Client: The target is Coil containing protein, from Dysosmobacter sp.

Target sequence: MTDQERIAEIREQCEAAIVLADELHTERLSYPEYLTLRNGLDDVNDLLAQLAESEKRAHDARNELCLKCGRYHEAHKGACDGCRWRAADE

Starting minibinder: NKASKEEKDLYEEIMKLPPDDPEFFKKVIEFFEKIKIKDSEIMKNFLKDLKELLKDFGEKQKDLVKIIGKNLKKIVLVIYQIVEKEKKN

Backbone model:
Amino acid sequence: MTDQERIAEIREQCEAAIVLADELHTERLSYPEYLTLRNGLDDVNDLLAQLAESEKRAHDARNELCLKCGRYHEAHKGACDGCRWRAADE
Amino acid sequence: NKASKEEKDLYEEIMKLPPDDPEFFKKVIEFFEKIKIKDSEIMKNFLKDLKELLKDFGEKQKDLVKIIGKNLKKIVLVIYQIVEKEKKN
Repeated sequence: MTDQERIAEIREQCEAAIVLADELHTERLSYPEYLTLRNGLDDVNDLLAQLAESEKRAHDARNELCLKCGRYHEAHKGACDGCRWRAADE
Repeated sequence: NKASKEEKDLYEEIMKLPPDDPEFFKKVIEFFEKIKIKDSEIMKNFLKDLKELLKDFGEKQKDLVKIIGKNLKKIVLVIYQIVEKEKKN
């Protein structure tokens, strides 16, 4: 399972928890309590989105290093075999 | 009545732990296992998977882990207040 897939699954679970917060609001929470819970879950979901973007940028940066030096490859620490589409001086 | 002594002790431990401490996430998961509110299993499963994810990314994203932990403290606070309110009556 890729890191992007792991994060997406966890975000889906976080969204289910947000639904739970909305259900608790209608039954058991004051409005300030609801906002505290809902905003906390929304912030966690947004932070997971930031994590996914950060990992994508790190992945793209490693690919760019591979393109420029030809020696870095995420699957093989210290080796590069993923730059097959890059010509010599581009 | 009130939250059990075990629930209260867990709550107090969680509020004292740094939000990026590995023990913090463990205690939060234990809290949701014990607190027995509607659909607490959803929160438990989310937190278990989140803990494992953040373990892999913790060194690279220390500030993110801290902010997530701070938000989890807010969530635990609200859930504990619900339990206390319901058990007073």

Consultant: Every structure, gain, loss and neutral effect here is a computational estimate, not a measurement.

Client: The first trial is V78W, where binder V78 rests against target E33 and T36. Would it make the binder better?

Consultant: Probably not; it looks worse. The variant has no reliable predicted pose, so its contacts are unknown. Tryptophan may be too bulky for valine's space. The starting design remains the template, the best so far.

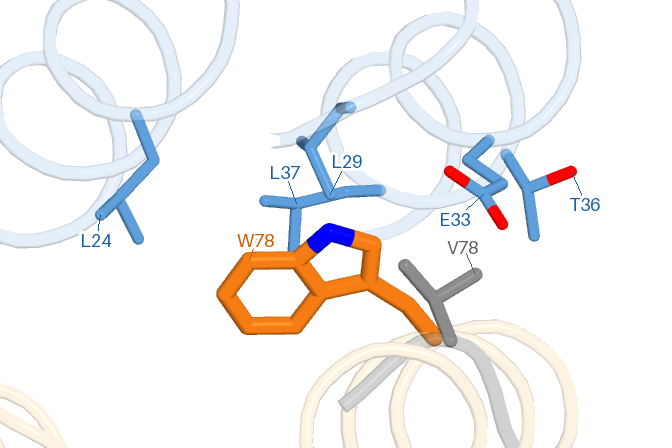
V78W is shown with the old side chain gray, the new one orange, and target residues, including E33 and T36, blue. Dashes in these pictures mark polar contacts in a single prediction; the text goes by what most predictions agree on, which may be fewer bonds.

Client: Next come F46L and E52K together. Binder F46 lies against target I10, Q13 and C14, while binder E52 grazes target R6. Is this an improvement over the template?

Consultant: No, it's a predicted step backward, with no dependable pose. Losing the aromatic ring or placing lysine near a positive arginine could hurt, but this trial cannot separate them.

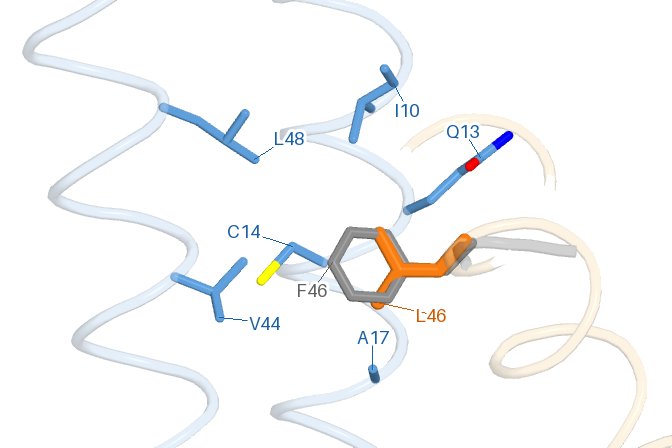
F46L is shown with target residues including I10, Q13 and C14.

Client: Binder K74 only brushes target T36. What would you expect from K74F?

Consultant: Expect roughly unchanged binding. The ring settles against T36 and binder N71 reaches target V44, but binder M43 loses target L41. These changes may offset each other, and the template stays.

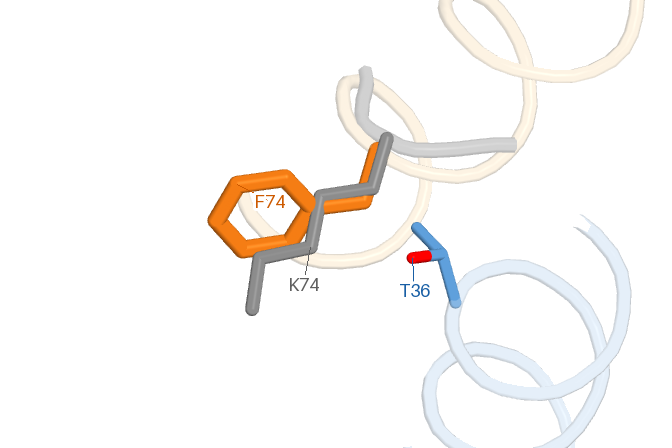
K74F is shown beside target T36.

Client: Binder F57 contacts target D3, L51 and E55. How should F57S rank against the template?

Consultant: Below it, by prediction, and with an uncertain pose. Small, polar serine probably cannot cover the surface that the phenyl ring covers.

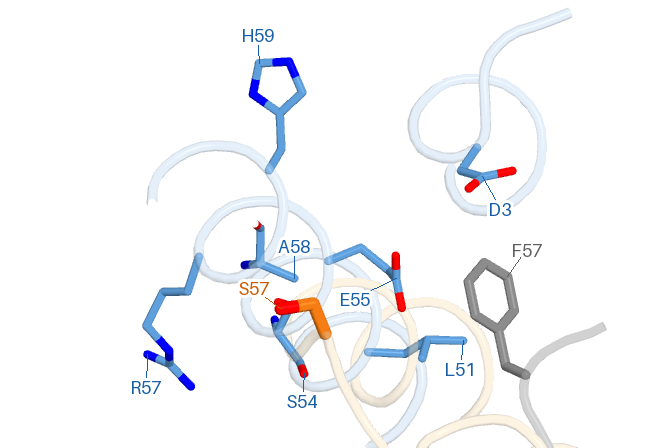
F57S is laid onto the earlier design's pose, near target D3, L51 and E55.

Client: Binder L53 sits among target R6, I7, I10 and L51. Does L53W strengthen, weaken or preserve binding?

Consultant: It weakens it, by this estimate. No trustworthy pose emerges, but a site so enclosed plausibly lacks room for tryptophan's fused rings.

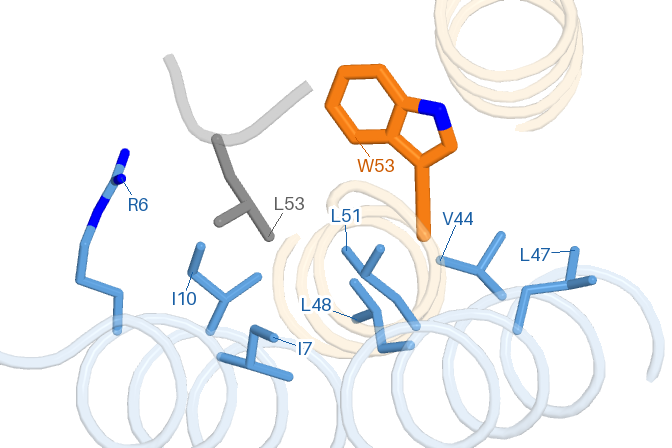
L53W is laid onto the earlier design's pose, near target R6, I7, I10 and L51.

Client: Q61, in a binder loop, touches target L51 and hydrogen-bonds to target S54. Would Q61Y make the binder better?

Consultant: Probably, yes, and by a large margin. Tyrosine lies across target L51, S54 and E55, hydrogen-bonding to S54 and E55. The backbone of binder E52 also gains a hydrogen bond to target R6. A broad ring tipped with a hydroxyl likely suits this partly greasy, partly polar patch. This variant becomes the template.

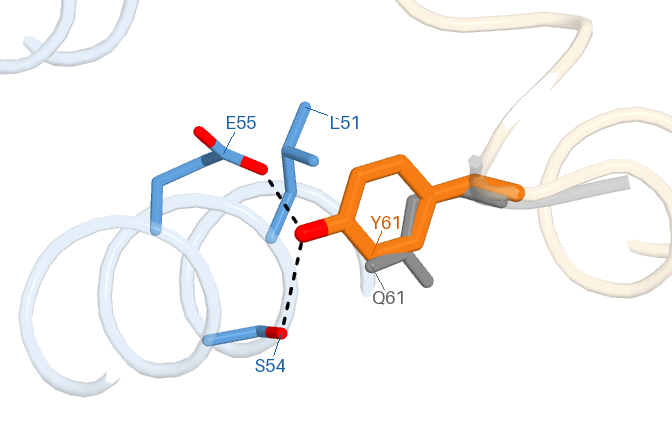
Q61Y is shown with target L51, S54 and E55.

Client: Binder G69, in helix 4, makes no lasting target contact. Is G69K an improvement?

Consultant: No, it's predicted to be on par, and is not kept. Lysine makes no lasting contact either. The bond from binder E52 to target R6 disappears, which suggests it contributes little.

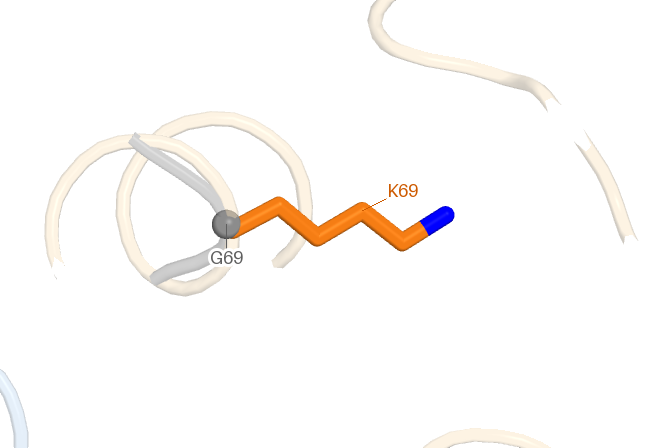
G69K is shown with no target residue close enough to draw.

Client: Binder I42 rests on target A16 and A17. Binder K85 forms a salt bridge with target E33 and a hydrogen bond to the backbone of target R28. What would you expect from I42L with K85R?

Consultant: Expect stronger binding, probably. Both new residues keep those contacts, and binder N71 now meets target D43. Leucine may fit the alanines better, or arginine may offer better bonding geometry, but neither can be credited alone. Both substitutions enter the template.

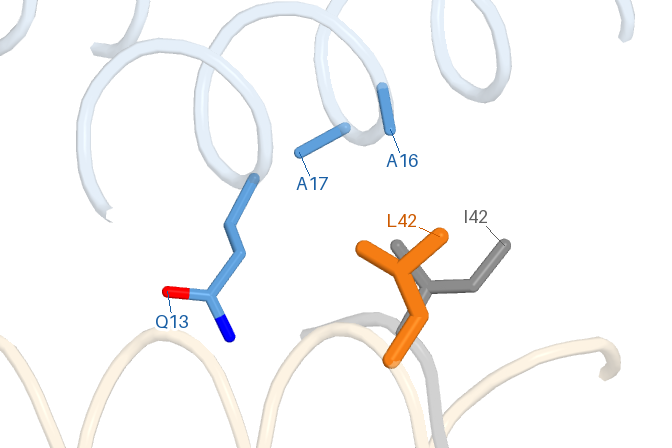
I42L is shown with target Q13, A16 and A17.

Client: Binder L42 now covers target A16 and A17. How should L42F rank?

Consultant: Below the template, in the prediction. Phenylalanine keeps both alanines and adds target Q13, so the contacts alone don't explain the drop. The rigid ring may sit awkwardly there.

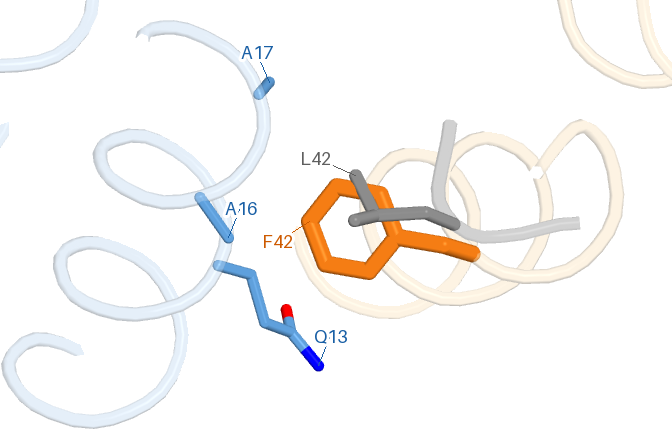
L42F is shown with target Q13, A16 and A17.

Client: The side chain of binder E52 only skims target R6. What is your best estimate for E52W?

Consultant: It greatly weakens binding, by this estimate, and leaves the pose unresolved. So slight a contact doesn't explain so large a loss, though removing a negative charge near R6 or adding bulk might contribute.

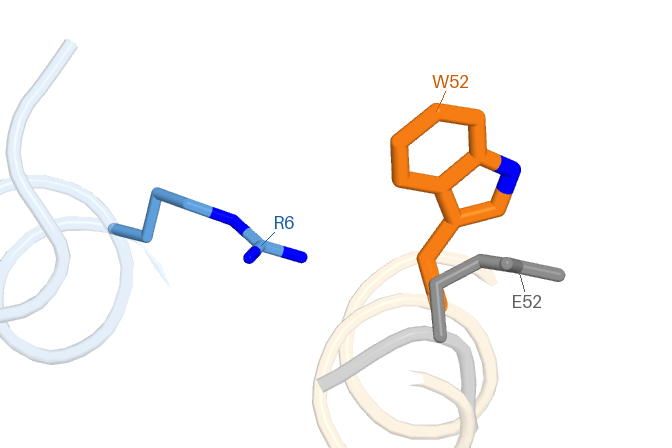
E52W is shown beside target R6.

Client: Binder D49 touches target I10 and hydrogen-bonds to target Q13. Would D49Q make the binder better?

Consultant: Probably not; it looks far worse. Glutamine still touches I10 but loses the bond to Q13, and binder N71 parts from target D43. The longer side chain may carry its polar end out of bonding position.

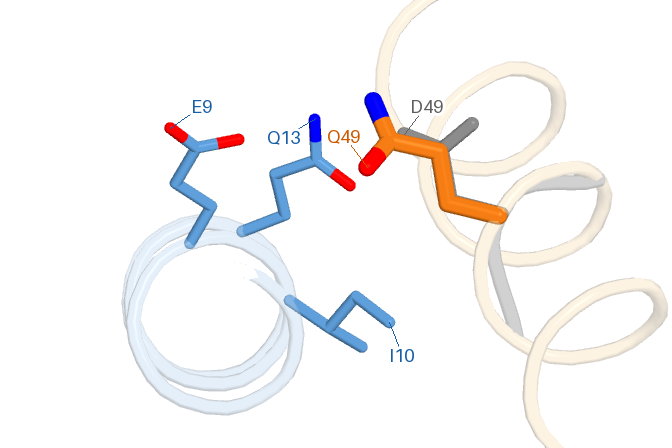
D49Q is shown with target E9, I10 and Q13.

Client: Binder L50 contacts target I10 and L48, and binder L64 contacts target L47 and L51. Is L50A with L64Q an improvement?

Consultant: No, it's a large predicted step backward, with no reliable placement on the target. Shrinking one leucine and making the other polar probably erodes hydrophobic packing, though each substitution's share is unknown.

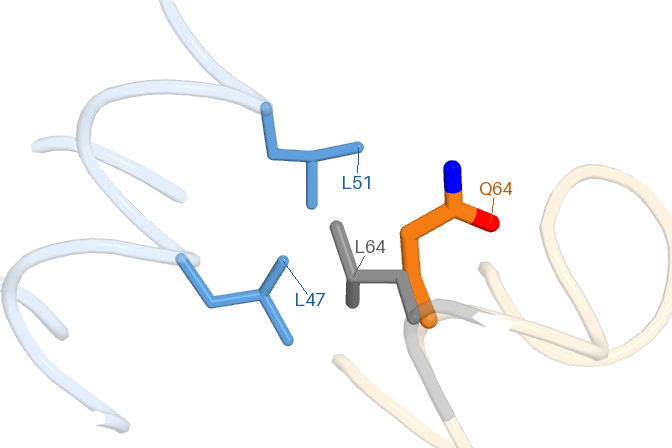
L64Q is shown with target L47 and L51.

Client: Binder F57 still lies against target D3, L51 and E55. What would you expect from F57N?

Consultant: Expect much weaker binding. As with serine, the pose is uncertain. Both smaller, polar replacements fare poorly, suggesting that this position needs a large nonpolar surface.

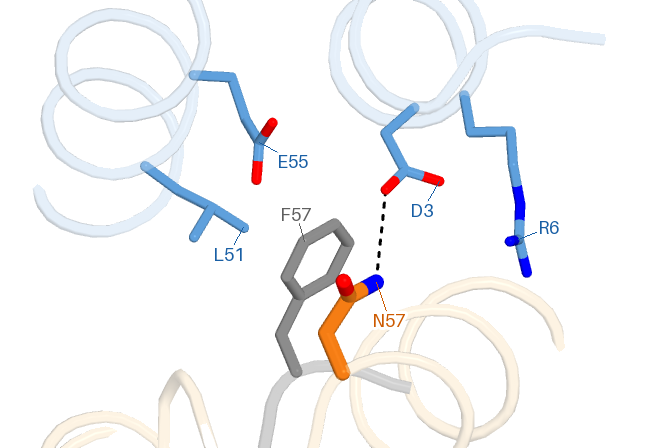
F57N is shown with target D3, R6, L51 and E55.

Client: Binder I67 leans on target L47. How should I67V rank?

Consultant: Level with the template, as modelled. Valine still reaches L47, so isoleucine's extra carbon seems dispensable. The template keeps I67.

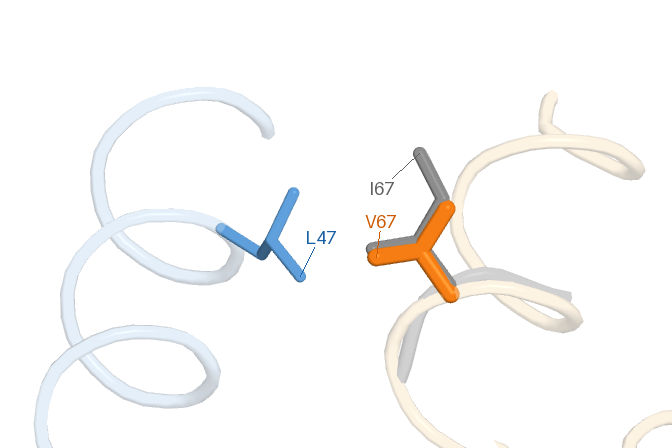
I67V is shown beside target L47.

Client: Binder I82 touches L29 in a target loop. Does I82M strengthen, weaken or preserve binding?

Consultant: It strengthens it, by this estimate. Methionine keeps L29 and extends to target L24 and R28, although binder N71 loses target D43. A longer, flexible, unbranched chain probably follows this surface better. I82M joins the template.

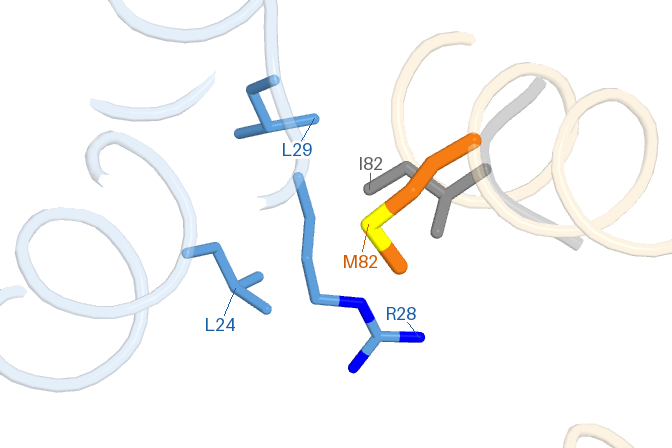
I82M is shown with target L24, R28 and L29.

Client: Binder D49 still touches target I10 and bonds to target Q13. Would D49Y make the binder better?

Consultant: Probably not; it looks far worse. Tyrosine presses against I10 and Q13 without the hydrogen bond, and target R6 loses its contacts with binder E52 and L53. Packing apparently cannot replace that bond, and the ring may disturb its neighbours.

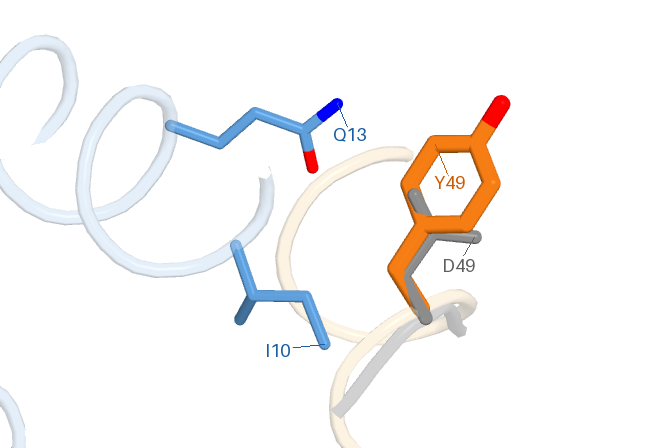
D49Y is shown with target I10 and Q13.

Client: Starting from that same aspartate and its contacts with target I10 and Q13, is D49N an improvement?

Consultant: No, it's predicted to be on par, so D49 stays. Asparagine retains both the packing and the hydrogen bond. Taken with glutamine and tyrosine, this suggests that size and bonding to Q13 matter more than negative charge.

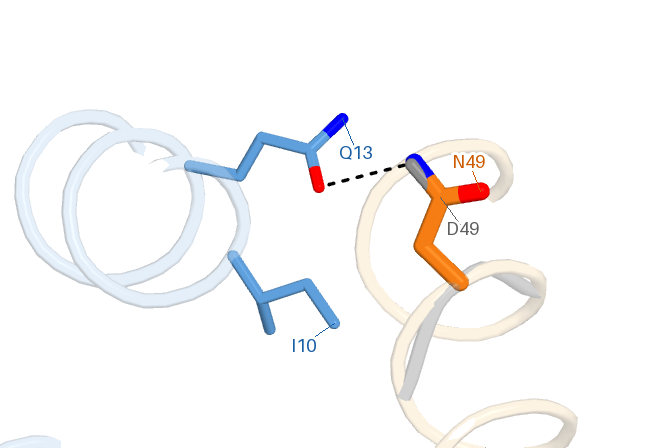
D49N is shown with target I10 and Q13.

Client: Binder F46 sits against target I10, Q13 and C14. What would you expect from F46Y?

Consultant: Expect weaker binding, likely. Tyrosine keeps those partners, and binder I68 and N71 both gain target V44, so the contacts don't account for the loss. One possibility is the cost of burying a hydroxyl without a bonding partner. F46 stays.

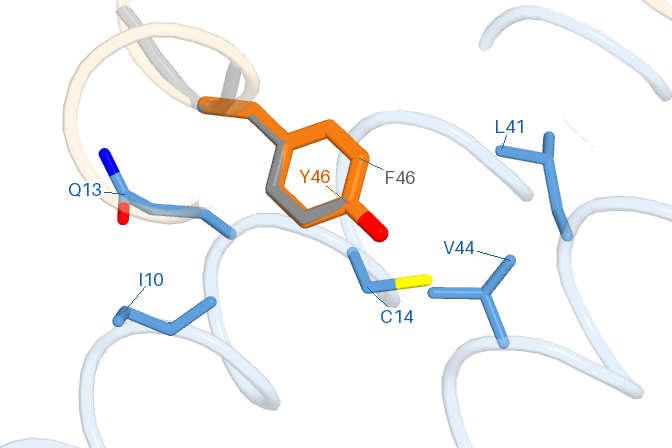
F46Y is shown with target I10, Q13, C14, L41 and V44.

Client: Which design comes out best overall?

Consultant: The one carrying I42L, Q61Y, I82M and K85R. It is predicted to bind far better than the starting design, and its interface is modelled with confidence.

Final sequence: NKASKEEKDLYEEIMKLPPDDPEFFKKVIEFFEKIKIKDSELMKNFLKDLKELLKDFGEKYKDLVKIIGKNLKKIVLVIYQMVEREKKN

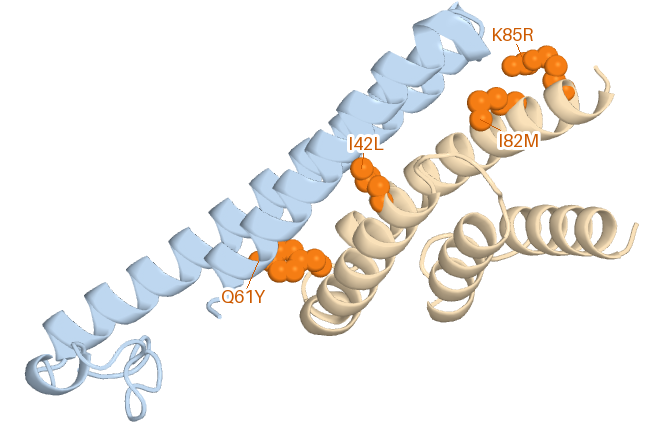
The whole final complex is shown with the target pale blue, the binder pale orange, and side chains that differ from the start as orange spheres.

Client: What does this target want from a binder?

Consultant: The predictions favor a closely fitted hydrophobic face along the target's helices. On binder helix 3, that means phenylalanine at 46 and leucine at 53 around target I10, and phenylalanine at 57 against target L51. Binder helix 4 continues the face with L64, I67 and I68 on target L47, I75 on target L37 and L41, and a compact V78. Valine also serves at 67, while 68 and 75 are untested.

The clearest predicted gains come from tyrosine at binder position 61, which combines packing with hydrogen bonds to target S54 and E55, and methionine at 82, which reaches target L24, R28 and L29. Leucine at 42 and arginine at 85 are favored as a pair. Position 49 needs a short hydrogen-bonding side chain for target Q13, either aspartate or asparagine. Modelled salt bridges border the face, linking binder D56, K60, R85 and E86 to target R6, E55, E33 and R28, respectively.

On the binder, the predictions argue against tryptophan at 52, 53 or 78, phenylalanine at 42, tyrosine at 46, glutamine or tyrosine at 49, and small polar residues at 57. They also disfavor F46L with E52K, and L50A with L64Q. Extra contacts alone are no guide: the favored side chains appear to match both the space and the polarity of the patch they face.